# Refining an antibody Fv against a Spy/CpxP family chaperone

The target was a Spy/CpxP family protein refolding chaperone from a Xanthomonadales bacterium, possibly a single domain of it. Its binding site was a helical surface mixing hydrophobic and charged side chains. All structures and binding effects were predicted by computer, not measured.

Target sequence: MKIFKTIVLLTCFIALTTTTAFANKTMIGNAMGIMQQIADLADEFNLTDQQRSDIRGVVFSYAPVLAYKANEMLNNRQLLIENNLGEDQVDETFLQEIADRQGELLSQIIVAKEHMKKEIRNVLTSDQKDFVDELFMVLIQFRLAQGS

Starting Fv: VH: EVKLHQSGAELVNPGASVKISCKAPGYNIKIYKIEWVKQRPGHGLEWIGEIDAYNGTINYNEKFKDKATFTADTSSNTAYMQLSSLTSDDSAVYYCAKDSSDYWGQGTTVTVSS VL: DIELTQSPSSMYASLGERVTITCKASQDILFELNWFQQKPGKSPKTLIYHASTLADGVPSRFSGSGSGQDYSLIISSLEFEDMGIYYCLQNVEYPFTFGGGTKLELK

Residues were numbered sequentially along each chain, not by an antibody scheme. Each trial was built on and compared with the parent sequence, the best design up to that point.

## Trial 1

Heavy-chain E50D shortened an acid that grazed target Y68, and light-chain L30W enlarged a leucine resting on target Y62. Together they sharply decreased predicted affinity, and the parent sequence stayed. No reliable pose emerged. Tryptophan may have been too bulky, but its effect could not be separated from that of E50D.

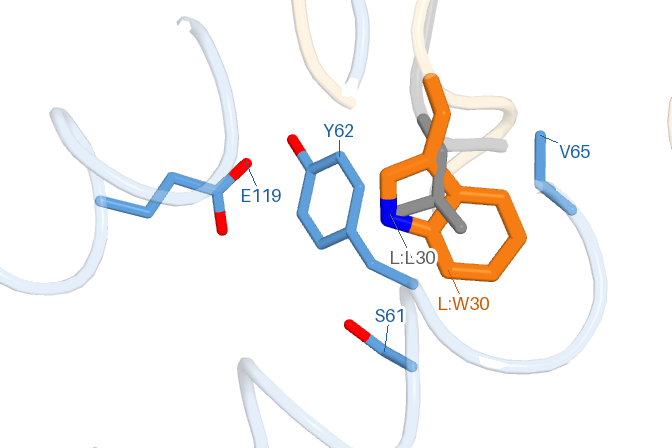
Light-chain L30W near target S61, Y62, V65 and E119, with the old side chain gray, the new one orange and target residues blue. In every panel, a dashed line is a polar contact in that particular model; a bond that most other predictions lack is treated as absent in the text.

## Trial 2

The heavy-chain replacements were N28A, E50N and S100G. N28 had leaned on target F94, while E50 and S100 brushed target Y68 and R101, respectively. The combination seemed to hurt predicted binding and was dropped. The variant could not be placed with confidence, so contacts offered no explanation.

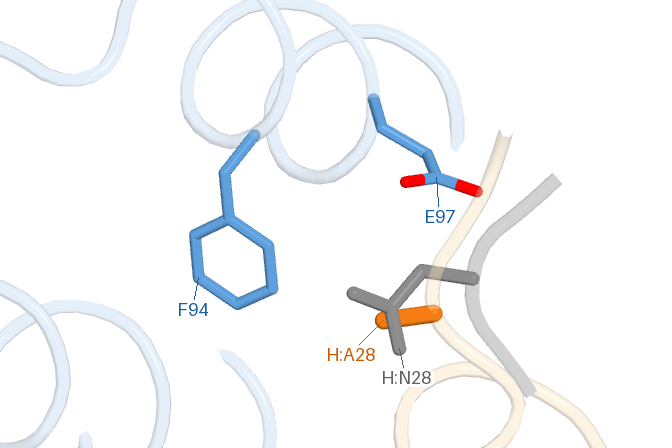
Heavy-chain N28A beside target F94 and E97.

## Trial 3

Heavy-chain I31V trimmed a side chain nestled among target F94, E97, I98 and R101. Heavy-chain Y54F removed the hydroxyl from a ring against target L79 and E82, and light-chain V92G removed a side chain skimming target V65. The variant showed a computed loss in affinity and was set aside. Its pose was uncertain, although smaller side chains could have left the interface less well filled.

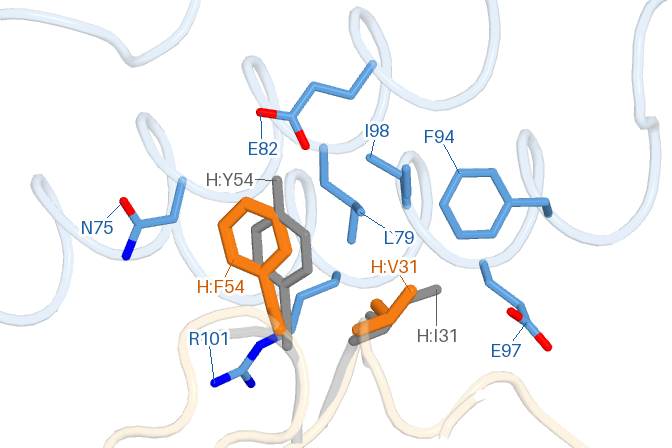
Heavy-chain I31V and Y54F with target L79, E82, F94, E97, I98 and R101.

## Trial 4

Heavy-chain K33R altered a lysine that hydrogen-bonded to target Y68 and formed a salt bridge with target E72. Light-chain E32D shortened the partner of target K69. The predicted consequence for complex formation was a large loss, and neither was kept. No dependable pose was found. Both replacements preserved charge, suggesting that reach or shape mattered at one or both positions.

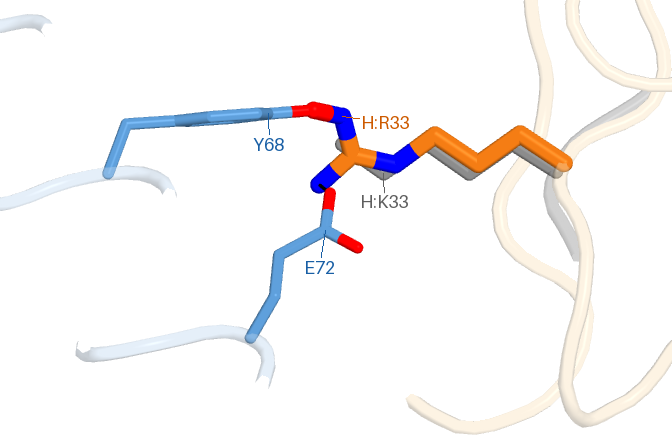
Heavy-chain K33R beside target Y68 and E72.

## Trial 5

Heavy-chain I31V and Y54F, facing the target's F94 and L79 regions, returned with light-chain L30W at target Y62. The variant was expected to fall far short of the parent sequence, which remained. Again the pose was unresolved. Both variants containing L30W had fared very poorly, casting suspicion on tryptophan without isolating it.

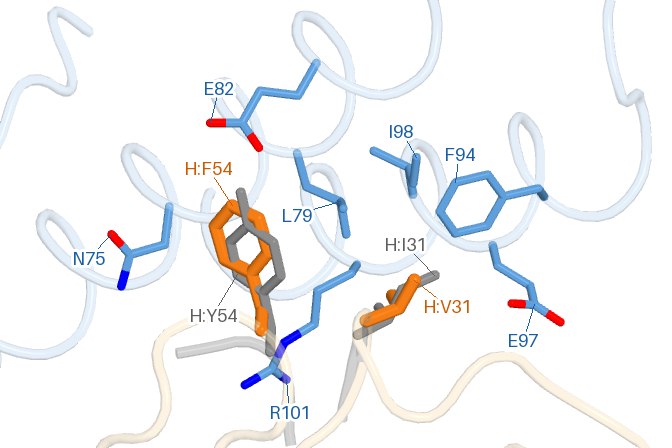
Heavy-chain I31V and Y54F near target N75, L79, E82, F94 and I98.

## Trial 6

Heavy-chain D99E lengthened an acid paired with target R101, and light-chain F31L replaced a ring lying against target H115. The modelled complex bound more tightly, and this variant became the parent sequence.

Heavy-chain E99 kept the salt bridge and added a hydrogen bond to target Y68, although it approached the like-charged target E72. Light-chain L31 touched target V111 as well as H115, while light-chain E32 and H50 gained packing on target V65 and V111, respectively. Longer reach and a more flexible hydrophobic side chain may both have improved the fit.

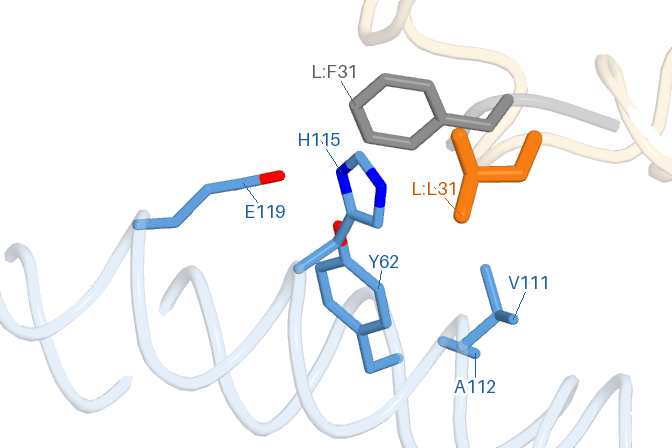
Light-chain F31L near target V111, A112 and H115.

## Trial 7

Heavy-chain N28A was retried at target F94 and E97. Heavy-chain Y32H changed a ring that lay against target R101 and E104 and hydrogen-bonded to the latter, while light-chain Y94L changed a residue without stable contacts. The replacements decreased predicted affinity and were discarded.

Heavy-chain A28 preserved the packing and a backbone hydrogen bond, and light-chain L94 stayed clear of the target. Heavy-chain H32 retained target R101 but lost E104, plausibly because histidine lacked tyrosine's reach.

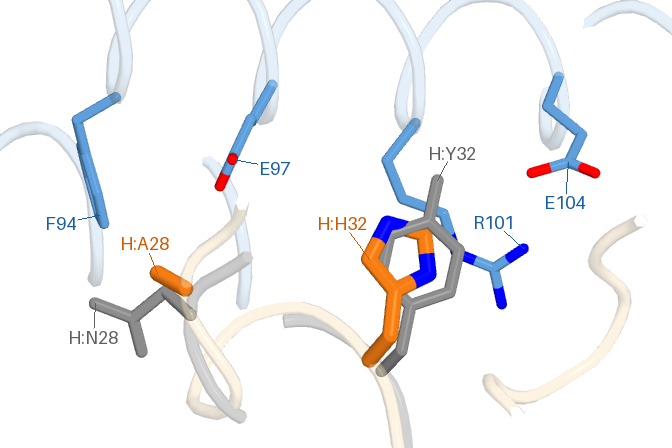
Heavy-chain Y32H and N28A with target F94, E97, R101 and E104.

## Trial 8

Heavy-chain I31L changed the branching of the residue in the target's F94–I98 patch. Light-chain L30G removed a side chain from target Y62 and V65, and light-chain L31I altered the contact with target V111 and H115. The set appeared to weaken computed binding and was not retained.

Heavy-chain L31 held most of its packing, but light-chain G30 only grazed target S61. Light-chain I31 shifted to target Y62 and V65, perhaps filling the vacancy at the cost of its former contacts. Heavy-chain K33 also lost its hydrogen bond to target Y68.

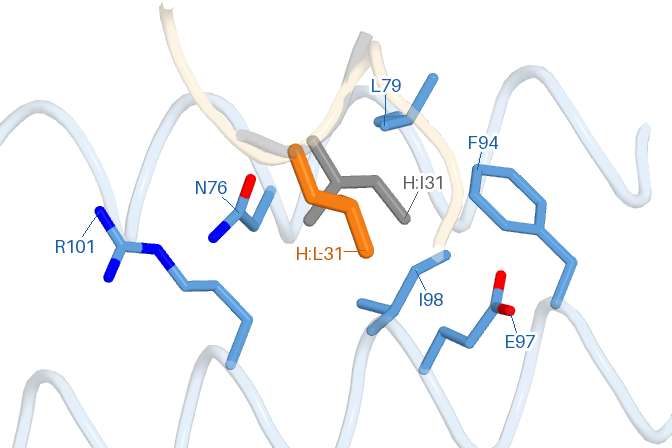
Heavy-chain I31L among target F94, E97, I98 and R101.

## Trial 9

Heavy-chain E99D, at target Y68 and R101, and light-chain L31F, at target V111 and H115, restored the starting residues. Heavy-chain N28A, at target F94 and E97, accompanied them. The variant showed a large predicted loss in affinity, leaving the parent sequence unchanged.

Heavy-chain D99 lost target Y68, light-chain F31 lost V111, and heavy-chain A28 merely brushed E97. Heavy-chain Y32 also released target E104. The result supported the value of trial 6's pair, though N28A may have contributed.

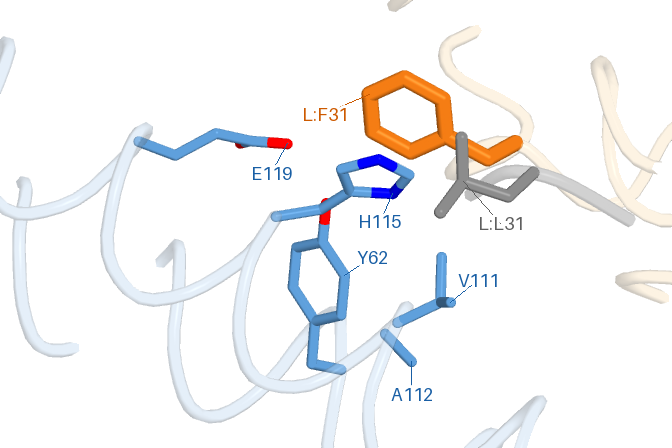
Light-chain L31F near target V111, A112 and H115.

## Trial 10

Heavy-chain I31E introduced an acid among target F94, E97, I98 and R101. Light-chain Y49N changed a framework residue lightly touching target E104 and Q108. The modelled consequence was a large loss of binding, and both were dropped. No trustworthy pose resulted, but a carboxylate would probably sit poorly against hydrophobic residues and target E97.

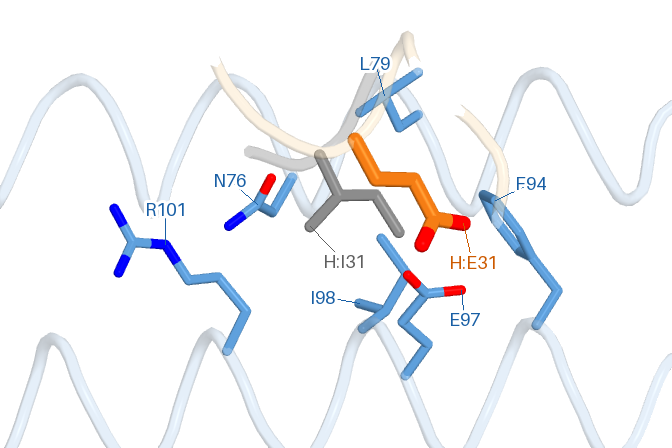
Heavy-chain I31E, laid onto the parent sequence's pose, near target F94, E97, I98 and R101.

## Trial 11

Heavy-chain Y27F altered a ring grazing target E97, and heavy-chain K33L replaced the hydrogen-bond partner of target Y68. The variant was expected to fall short of the parent sequence and was not adopted.

Heavy-chain F27 behaved like the tyrosine, whereas L33 only skimmed target Y68, and Y32 lost packing on target E104. Leucine's inability to form the side-chain hydrogen bond was a likely cost.

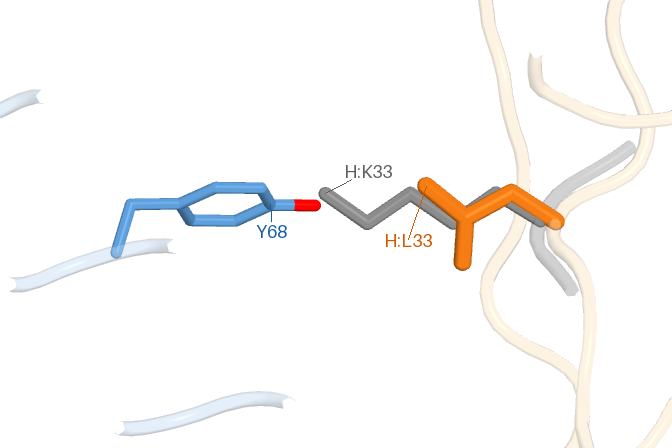
Heavy-chain K33L beside target Y68.

## Trial 12

The heavy chain received I31Y in the target's F94–I98 patch, Y32R at target R101 and E104, and D52N, which neutralized an acid near target E72. The predicted complex bound far less tightly, so the parent sequence stood.

Heavy-chain Y31 reached target L79 but lost R101, and N52 made no lasting contact. Heavy-chain R32 and K98 formed salt bridges with target E104 and E97, respectively, yet R32 lay against the positive target R101. That repulsion, with packing lost by heavy-chain N28 and K30, may have outweighed the new pairs.

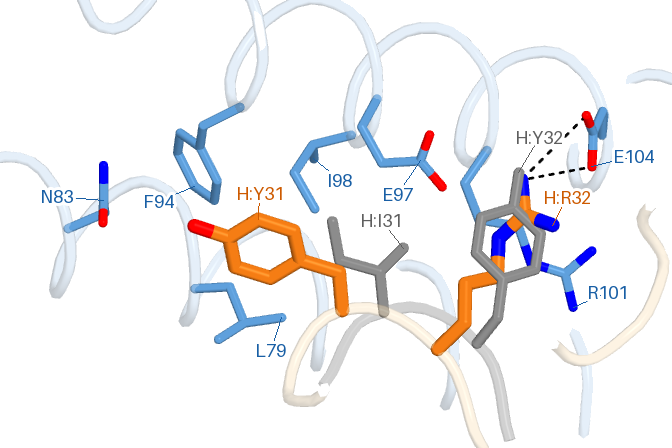
Heavy-chain I31Y and Y32R with target L79, F94, I98, R101 and E104.

## Trial 13

Heavy-chain Y54R replaced a tyrosine that now touched target N75, L79 and E82 and hydrogen-bonded to Q78 and E82. Heavy-chain T57V changed a residue without stable contacts, and light-chain L30I altered the leucine on target Y62 and V65. The replacements increased predicted affinity and were all carried into the new parent sequence.

Heavy-chain R54 traded the tyrosine's hydrogen bonds for a salt bridge with target E72, still touching N75, and heavy-chain E99 no longer crowded that acid. Light-chain I30 added target S61, while heavy-chain V57 remained uninvolved. Better charge matching and packing probably helped, though neither was tested alone.

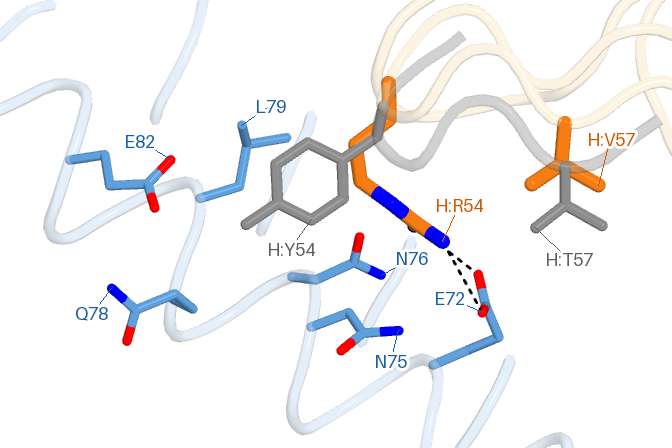
Heavy-chain Y54R and T57V near target E72, N75, Q78, L79 and E82.

## Trial 14

Heavy-chain Y32K replaced the ring at target R101 and E104, and light-chain V92W enlarged a residue brushing target V65. The pair seemed to hurt modelled binding severely and was dropped.

Heavy-chain K32, like arginine before it, paired with target E104 while placing positive charge beside R101. Light-chain W92 settled on target V65, and light-chain I30 lost that contact. Repulsion and crowding were both plausible causes.

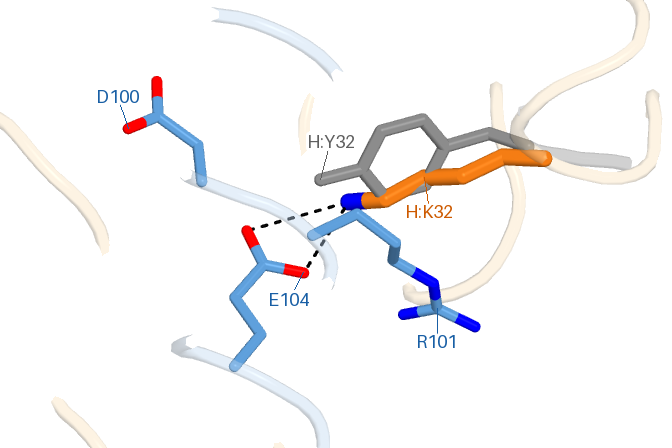
Heavy-chain Y32K near target D100, R101 and E104.

## Trial 15

Heavy-chain I31R put a positive charge into the target's F94–I98 patch. Light-chain D28E lengthened an acid near target E119, and light-chain L31V shortened the residue on target V111, A112 and H115. The variant showed a large computed loss in affinity and was discarded. Its placement was unreliable, but buried charge, acid repulsion or reduced packing could each have contributed.

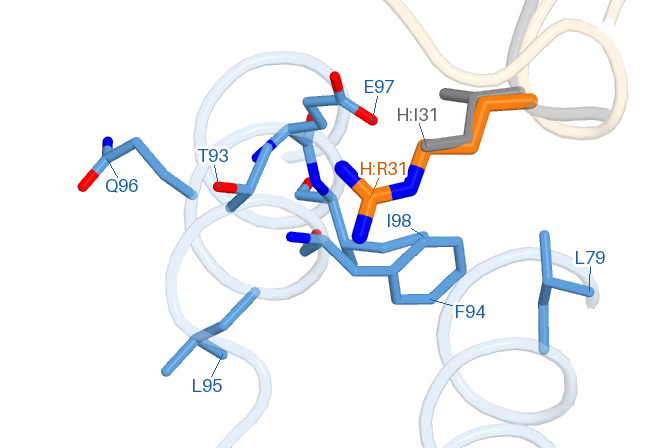
Heavy-chain I31R, laid onto the parent sequence's pose, near target L79, F94, E97 and I98.

## Trial 16

Heavy-chain Y27E changed the ring grazing target E97, and heavy-chain Y32N the ring at target R101 and E104. Light-chain I30T made the residue on target S61, Y62 and V65 smaller and polar. The predicted consequence was a large loss, and the parent sequence remained.

Heavy-chain E27 still grazed target E97, but N32 made no stable contact, and light-chain T30 lost target V65. The shorter side chains probably left both surfaces poorly covered.

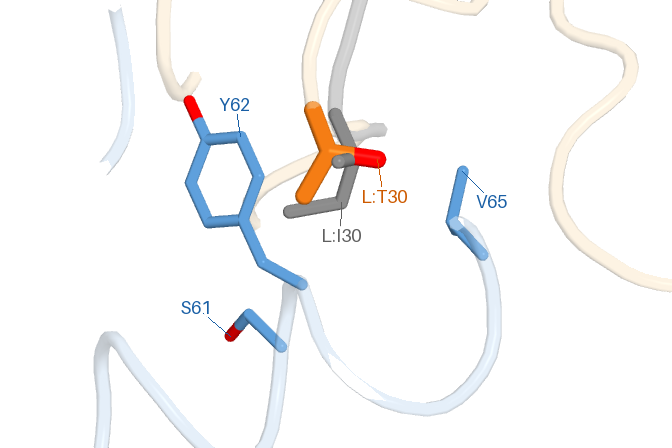
Light-chain I30T beside target S61, Y62 and V65.

## The final design and the target's preferences

The best design came from trial 13 and carried heavy-chain Y54R, T57V and D99E with light-chain L30I and F31L. Its predicted binding was far better than the start's, with moderate confidence in the interface.

Final Fv: VH: EVKLHQSGAELVNPGASVKISCKAPGYNIKIYKIEWVKQRPGHGLEWIGEIDARNGVINYNEKFKDKATFTADTSSNTAYMQLSSLTSDDSAVYYCAKESSDYWGQGTTVTVSS VL: DIELTQSPSSMYASLGERVTITCKASQDIILELNWFQQKPGKSPKTLIYHASTLADGVPSRFSGSGSGQDYSLIISSLEFEDMGIYYCLQNVEYPFTFGGGTKLELK

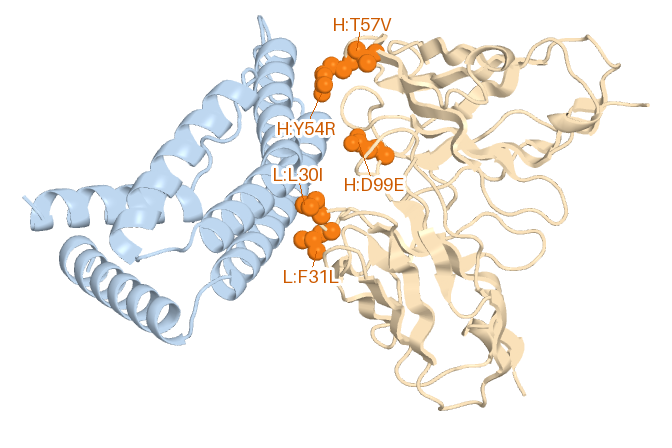
The final complex, with the target pale blue, the binder pale orange and side chains differing from the start as orange spheres.

Because replacements came in groups, preferences at single positions remained inferences. The predictions favored medium-sized aliphatic side chains on the target's hydrophobic patches: heavy-chain I31 at target F94 and I98, light-chain I30 at target Y62 and V65, and light-chain L31 at target V111, A112 and H115. They favored heavy-chain Y32 across target R101 and E104, and heavy-chain K33 as a hydrogen-bond donor to target Y68. Long charged side chains suited the salt bridges, pairing heavy-chain R54 with target E72, heavy-chain E99 with target R101, and light-chain E32 with target K69.

The predictions disfavored variants with charge or altered shape at heavy-chain 31, with tryptophan, glycine or threonine at light-chain 30, or with shortened salt-bridging acids. They also disfavored shorter or positive residues at heavy-chain 32, where a salt bridge to target E104 brought a like charge up against target R101.